# Mutating an antibody Fv against the DUF5666 domain-containing protein of Stygiolobus caldivivus

Target sequence: MFTDKNPLNISENPLPSSNAEPQVKISGRLDKKTGILELDIVSVSTCIIQNVVVTDGNATAYVSNLNSKVINTGTNKITGKVYLVFNNPQCTVQIYTDKGVFMGTVQVILSKK

Starting Fv, numbered sequentially along each chain: VH: QVQLVQSGAEVKKPGESVKVSCKASGYTSYNGLIHWVRQAPGQGLEWMGWIFILYGDTQYNEKFKGRVTITADKSTSTAYMELSSLRSEDTAVYYCARQDKSGYYWGQGTTVTVSS VL: DIQMTQSPSSLSASVGDRVTITCKASQNIFNFLAWYQQKPGKAPKLLISSASKLQSGVPSRFSGSGSGTDFTLTISSLQPEDFATYFCQQKLILPYTFGQGTKVEIK

Predicted structure:
């Protein structure tokens, strides 16, 4: 059931073409026990994060408590907290920036704590 | 089906505090947000903050500068919003709203009147 | 804070009229825009999420459009039960600000 205000038509397709725009490649993991999101981001330019959301196609959650709102050129590790538990083994993350919207896949894990 | 029932109307003096309750009935999981939104007489809506029930984590509108505290009691399925150091401009109807995977549900509202 | 400006602040229309309400954001909010209906003495009701996604149980005469900074709520054929105040809300950046509201009255 899609109950969130986030657009449900956002594609899980790969990042935009490498020929036209700065590319932001995103992967990571979401621990469903703690809500901790860890993102591995490689970017060709500096971007300012405006919002980060995670969706499993049925529901969408916001990401809060980001350790940085800046994606630098090169490799970035960005963490945040997600306030919705997803049961699917994978979710899509969407990062809304001053340079556009970038998408990636995160793996949903269950850690012992 | 989720219903949210809020505590009754309150009349307060400036400088006092008010604590509004919001009890969920029906089946509710901890996997949901409770938002608090207020509406002054003849005015628009103003988002105050939320709590994520499962973790107990909150986010607040900075406008209230630490005057608002949102809590939840999982055992009673009840969320609370406390607003301290009340001013006359805090006179409003205070709503709770639950957001989860199944939908978006509003309480009936609680009128808080602040007058000397 | 992102400012949300609605227009008009009020309007009068006849049953059957097409009604259009606009909402303008002070910066790009993509499609992070919701529309609510509120009748006197009642809590708001979510009509539309994500700028254009009609909520379950909401009549199809309601539609939303727009992206970026300019958004529109349309009622294609106004009905007597549509007397209400309508609010937009952005949900991109905290705090989630509302527009000032548009009161719809029937002539």

All structures and outcomes here are computed rather than measured, and real binding may differ.

## Design 1: light F32L and light L92R

Q: Tell me plainly, are light F32L and L92R predicted to help or harm binding?

A: Harm it, badly. In the start, light Phe32 (CDR-L1) rests against target Val53, Tyr62 and Tyr96, while light Leu92 (CDR-L3) packs against target Asn51 and hydrogen-bonds to it through its own backbone. The mutant has no reliable pose. Losing a ring or adding a charge beside this aromatic patch could be responsible. The start remains the running best.

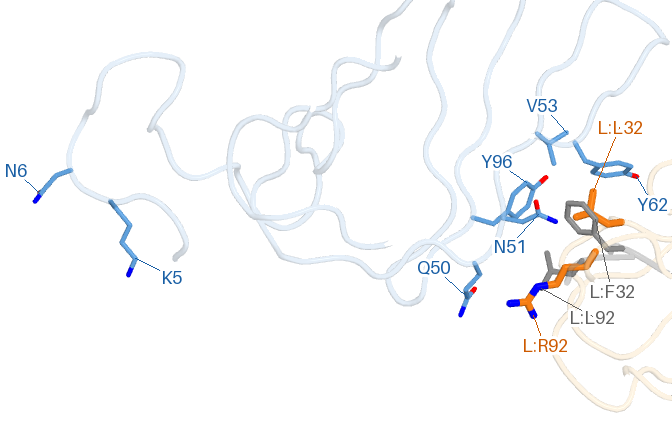
Light F32L and L92R near target Asn51, Val53, Tyr62 and Tyr96, with old side chains gray, new ones orange and target residues blue. In every panel, a dashed line is a polar contact in that particular model; the description keeps to bonds found in a majority of the models.

## Design 2: heavy F52V and light S50V

Q: Classify the predicted effect of heavy F52V and light S50V on affinity: enhancing, neutral or detrimental?

A: Detrimental. Heavy Phe52 (CDR-H2) lies against target Tyr83 and Leu84, whereas light Ser50 (CDR-L2) has no stable contact. The model cannot place the mutant with confidence. Valine may be too short to replace the ring, although either mutation could matter. Both are dropped.

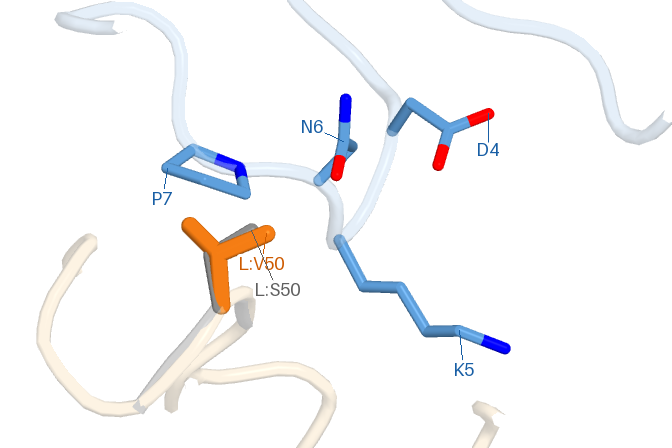
Light S50V, laid onto the earlier pose, near target Asp4, Lys5, Asn6 and Pro7.

## Design 3: heavy Y55H and light F30L

Q: Do heavy Y55H and light F30L favour binding in the model, or disfavour it?

A: They strongly disfavour it. Heavy Tyr55 (CDR-H2) covers target Thr34, Gly35, Lys81 and Tyr83 and hydrogen-bonds to the Gly35 backbone. Light Phe30 (CDR-L1) sits against target Tyr96 and Val101. No dependable pose emerges for the mutant, perhaps because the smaller, more polar histidine covers its patch poorly. Neither mutation is kept.

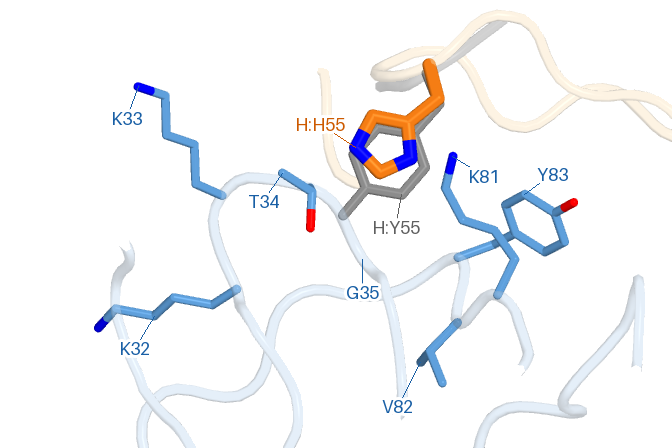
Heavy Y55H near target Thr34, Gly35, Lys81 and Tyr83.

## Design 4: heavy Y55W and light F30G

Q: Indicate whether heavy Y55W and light F30G raise, lower or preserve predicted binding.

A: They roughly preserve it. In a shifted pose, heavy Trp55 loses tyrosine's hydrogen bond but keeps its packing partners and adds target Val85. Light Gly30 gives up the contacts with target Tyr96 and Val101. Either both mutations are tolerated or one offsets the other. The running best is unchanged.

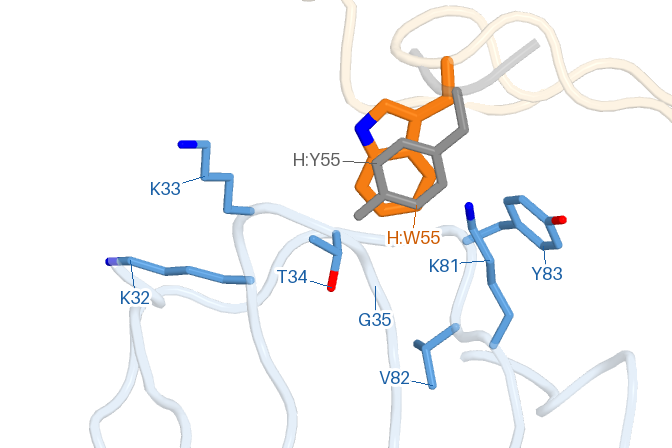
Heavy Y55W near target Thr34, Gly35, Lys81 and Tyr83.

## Design 5: heavy Y55F and light L92F

Q: Would heavy Y55F and light L92F be considered affinity-maturing in the model?

A: Yes, predicted affinity rises greatly. The pose shifts, and heavy Phe55 keeps tyrosine's packing and adds target Lys33, despite losing the hydrogen bond to target Gly35. Light Phe92 retains the backbone bond and packing with target Asn51 and also reaches target Gln50 and Tyr96. Broader nonpolar coverage plausibly explains the gain, but the credit cannot be divided. This becomes the running best.

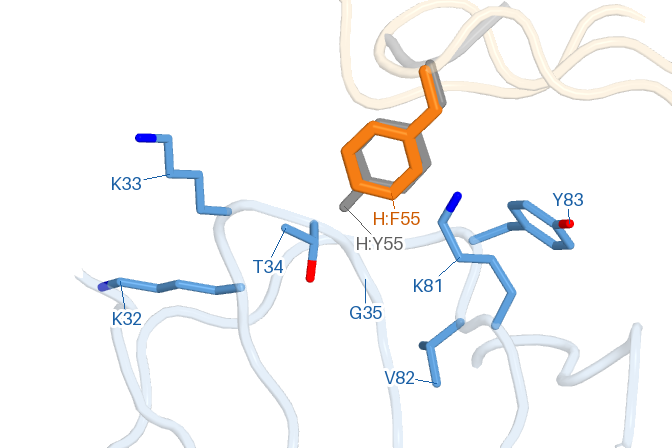
Heavy Y55F near target Lys33, Thr34, Gly35, Lys81 and Tyr83.

## Design 6: heavy K101Y and heavy Y104E

Q: Plainly, are heavy K101Y and Y104E expected to help or harm binding?

A: Help it. In CDR-H3, heavy Lys101 touches target Ala59 and Leu84 and hydrogen-bonds to the target Val85 backbone. Tyr101 trades that bond for bonds to target Asp56 and the Asn87 backbone, and extends its packing to target Asp56, Asn58 and Phe86. A ring with a polar tip seems to suit this mixed surface. Heavy position 104 has no lasting contact either way, though an indirect effect is possible. Both mutations join the running best.

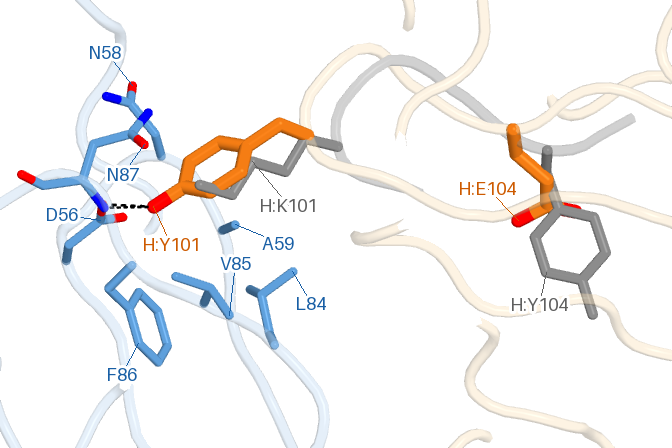
Heavy K101Y and Y104E, shown with target Asp56, Asn58, Ala59, Leu84, Phe86 and Asn87.

## Design 7: heavy F52W and light F92I

Q: Is the modelled effect of heavy F52W and light F92I on affinity enhancing, neutral or detrimental?

A: Severely detrimental. The mutations replace the rings lying against target Tyr83 and Leu84 (heavy Phe52) and target Gln50, Asn51 and Tyr96 (light Phe92), and no trustworthy pose results. Tryptophan may be too bulky, or branched isoleucine a poor substitute for a flat ring. Both are discarded.

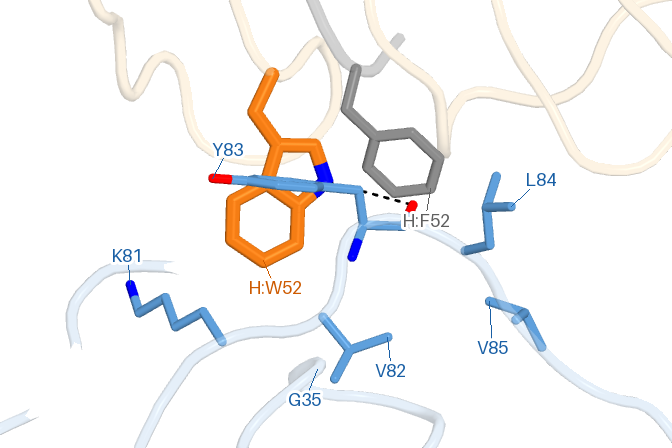
Heavy F52W near target Tyr83, Leu84 and Val85.

## Design 8: heavy F52A and heavy F55L

Q: Are heavy F52A and F55L predicted to favour binding or disfavour it?

A: Disfavour it. Both new side chains touch only target Tyr83: Ala52 loses target Leu84, and Leu55 loses target Lys33, Thr34, Gly35 and Lys81. Heavy Asn31 and Tyr101 also lose hydrogen bonds to the target backbone. New contacts from heavy Gly32 and Leu33 to target Tyr83, and from heavy Trp50 to target Ser64, apparently cannot make up for the missing rings. The running best stands.

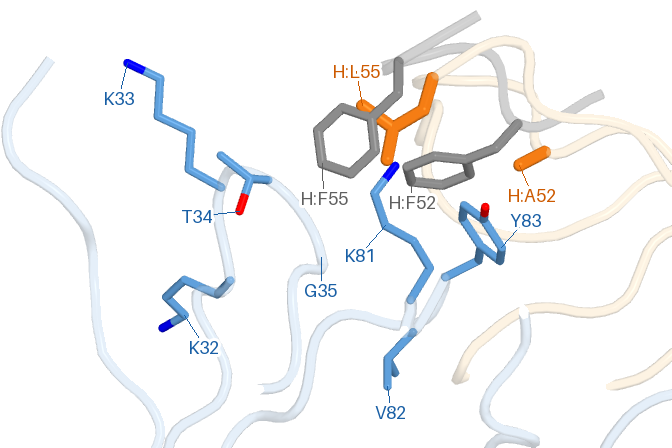
Heavy F52A and F55L near target Lys33, Thr34, Gly35, Lys81 and Tyr83.

## Design 9: light F32Y and light F92L

Q: Indicate whether light F32Y and F92L are expected to raise, lower or preserve binding.

A: Lower it sharply. Light Phe32 and Phe92 both touch target Tyr96, and replacing them leaves no reliable pose. Leu92 undoes part of design 5, but the start holds a pose with that leucine. The added hydroxyl of Tyr32 may therefore also fit poorly near target Val53 and Tyr62. Neither mutation is kept.

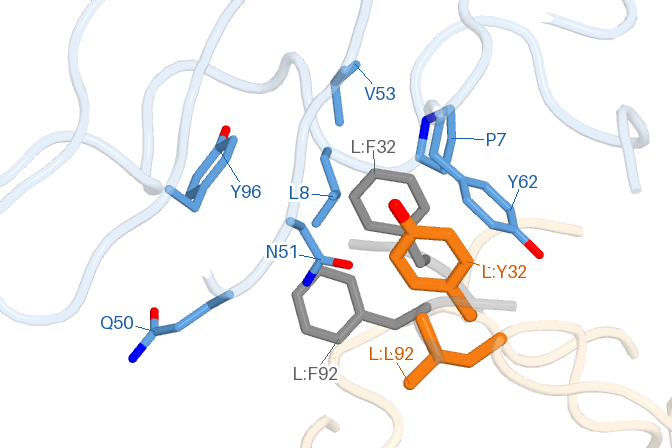
Light F32Y and F92L near target Asn51, Val53, Tyr62 and Tyr96.

## Design 10: heavy D57W and light N31F

Q: Would heavy D57W and light N31F count as affinity-maturing in the prediction?

A: Yes, predicted affinity improves. Heavy Asp57 (CDR-H2) forms a salt bridge with target Lys81 and hydrogen-bonds to and packs against target Tyr83. Trp57 gives up the polar bonds and lies across target Gly35, Lys81 and Tyr83, while heavy Phe55 withdraws from the latter two. Light Asn31 (CDR-L1) touches target Pro7, whereas Phe31 only grazes target Tyr96.

Elsewhere, heavy Asn31, Leu33 and Trp50 gain packing, and heavy Tyr101 loses target Phe86. Broad packing may be worth more here than the salt bridge, though neither mutation is tested alone. This is the new running best.

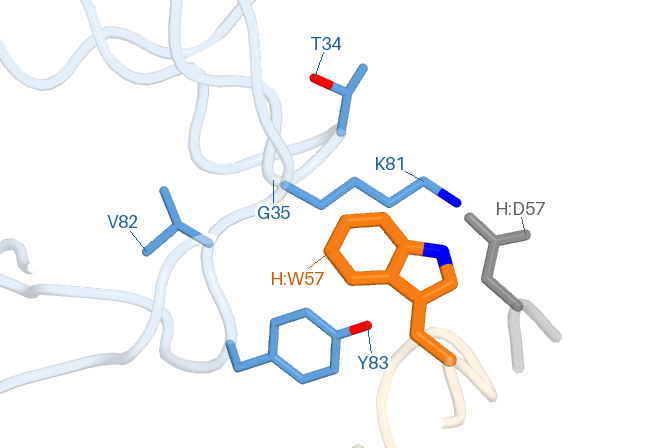
Heavy D57W near target Gly35, Lys81 and Tyr83.

## Design 11: heavy S102Y and light K53R

Q: Tell me plainly, do heavy S102Y and light K53R help or harm modelled binding?

A: Neither, really. Heavy position 102 (CDR-H3) makes no consistent contact before or after. Unlike Lys53, light Arg53 (CDR-L2) reaches the target, packing on Asp4 and hydrogen-bonding to the Asn6 backbone. Heavy Gln99 and Glu104 meet target Met1, and light Gln55 bonds to target Thr3, but heavy Tyr101 loses target Leu84. That loss may cancel the gains. The running best stays.

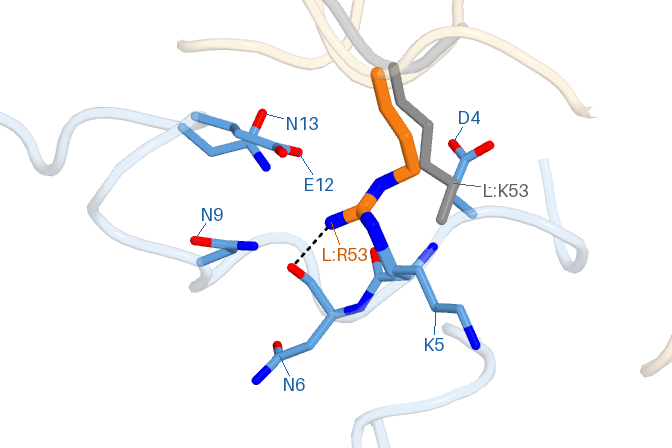
Light K53R near target Asp4, Lys5 and Asn6.

## Design 12: heavy Y101P and light K91D

Q: Classify heavy Y101P and light K91D by predicted affinity: enhancing, neutral or detrimental?

A: Highly detrimental. Heavy Tyr101 hydrogen-bonds to target Asp56 and packs against it and target Ala59 and Leu84. Light Lys91 (CDR-L3) has no persistent contact at this stage. The mutant's pose is uncertain. Proline cannot donate that bond and may distort the loop, and the charge reversal could add to the damage. Both are dropped.

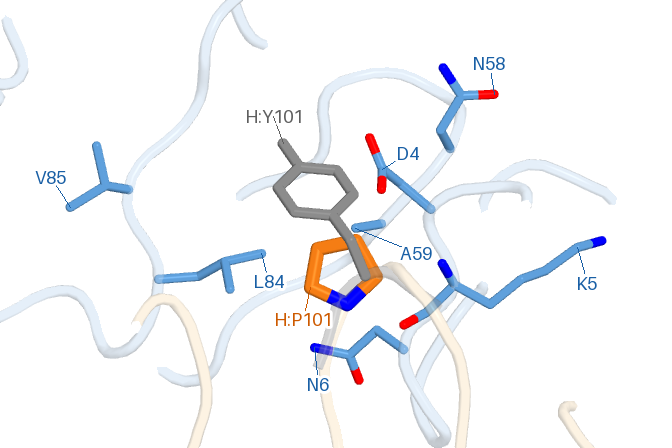
Heavy Y101P, laid onto the earlier pose, near target Asn58, Ala59, Leu84 and Val85.

## Design 13: light K53R and light F92M

Q: Do light K53R and F92M favour or disfavour predicted binding?

A: They heavily disfavour it. Light Met92 merely brushes target Tyr96, losing Phe92's hold on target Gln50 and Asn51. The pose moves, heavy Gln59 loses its packing on target Tyr83, and light Arg53, like the lysine, finds no stable partner. Since K53R appears in the neutral design 11, the lost ring at 92 is the likelier cause. The running best is unchanged.

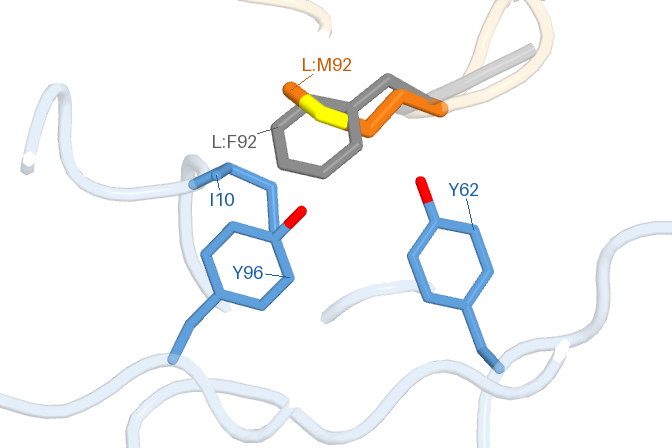
Light F92M, with the old binder laid onto the new pose, near target Ile10, Tyr62 and Tyr96.

## Design 14: heavy Y101D and light S52R

Q: Indicate whether heavy Y101D and light S52R raise, lower or preserve computed binding.

A: They lower it. Heavy Asp101 loses tyrosine's bond and packing with target Asp56 and only skims target Ala59 and Leu84. A short acid probably covers too little and may be repelled by Asp56. Light Arg52 (CDR-L2) reaches target Glu12, where serine has no regular contact, and heavy Leu54 gains target Val85, but these seem insufficient. Neither mutation is kept.

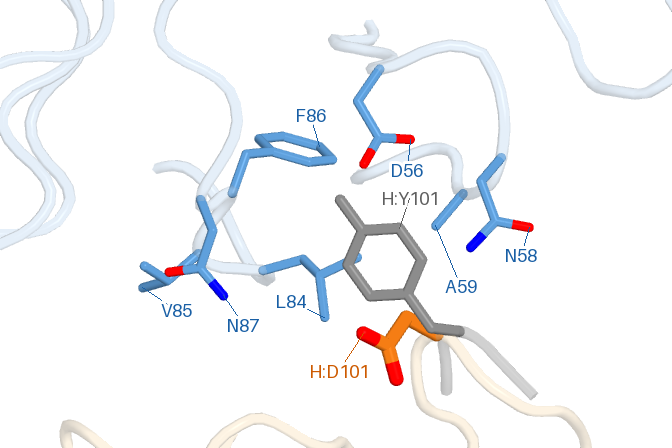
Heavy Y101D near target Asp56, Ala59 and Leu84.

## Design 15: heavy W50F and light K53Q

Q: Would heavy W50F and light K53Q be considered affinity-maturing in the model?

A: Yes, they mature predicted affinity. Heavy Phe50 (CDR-H2) keeps tryptophan's packing on target Tyr62 and Tyr83. Light Gln53 lightly touches target Thr3 through Asn6, where lysine makes no steady contact. Heavy Gln59 gains target Tyr62, and heavy Gln99 packs on target Met1 and bonds to its backbone. The smaller ring may let neighbours settle closer, but the contacts do not clearly explain the gain. Both mutations join the running best.

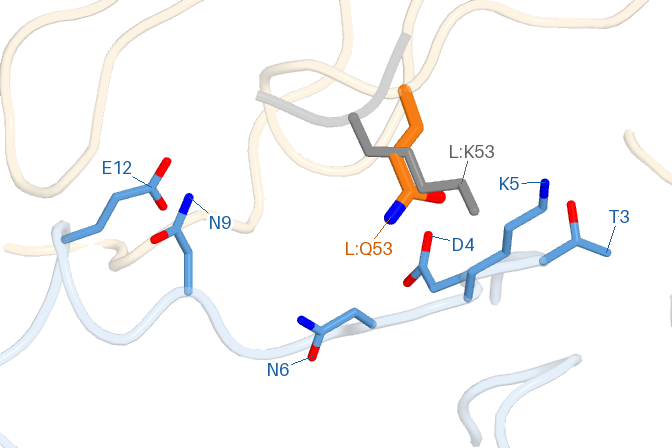
Light K53Q near target Thr3, Asp4, Lys5 and Asn6.

## The overall best design

Design 15 is the overall best, with a confidently modelled interface and far better predicted binding than the start. It carries heavy W50F, Y55F, D57W, K101Y and Y104E, and light N31F, K53Q and L92F.

Final sequence: VH: QVQLVQSGAEVKKPGESVKVSCKASGYTSYNGLIHWVRQAPGQGLEWMGFIFILFGWTQYNEKFKGRVTITADKSTSTAYMELSSLRSEDTAVYYCARQDYSGEYWGQGTTVTVSS VL: DIQMTQSPSSLSASVGDRVTITCKASQNIFFFLAWYQQKPGKAPKLLISSASQLQSGVPSRFSGSGSGTDFTLTISSLQPEDFATYFCQQKFILPYTFGQGTKVEIK

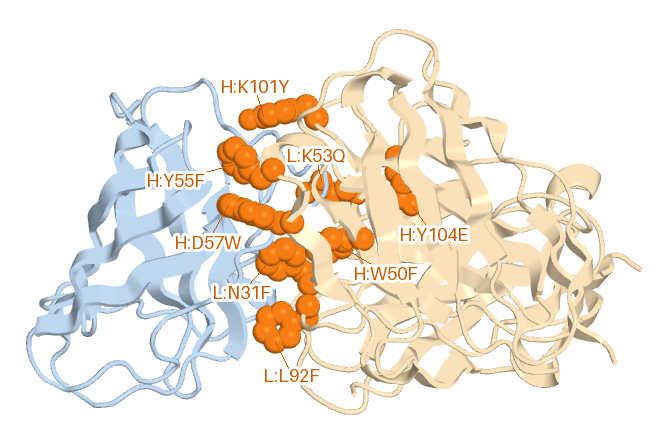
The final complex, with the target pale blue, the binder pale orange and side chains that differ from the start as orange spheres.

## What this target wants from a binder

The predictions favour broad aromatic packing, although paired mutations leave each position's share uncertain. Around target Tyr83, they favour phenylalanine at heavy 50 and 52 and tryptophan at heavy 57, with heavy Phe55 covering target Lys33 to Gly35. Around target Tyr96, they favour phenylalanine at light 32 and especially light 92, which also holds target Asn51. Light Phe30 and Phe31 flank this patch, and Phe30 may be dispensable.

Between nonpolar target Leu84 and acidic target Asp56, they favour tyrosine at heavy 101, which both packs and hydrogen-bonds. Further bonds run from heavy Asn31, Gln59 and Gln99 to target Val85, Tyr83 and Met1, respectively, and from light Ser50 to target Asp4.

The predictions argue against swapping the central rings for aliphatic side chains, and against histidine at heavy 55 or proline or aspartate at heavy 101. Bigger is not always better, since designs with heavy Trp52 or light Tyr32 fare much worse, and those with arginine at light 52 or 53 show no predicted gain.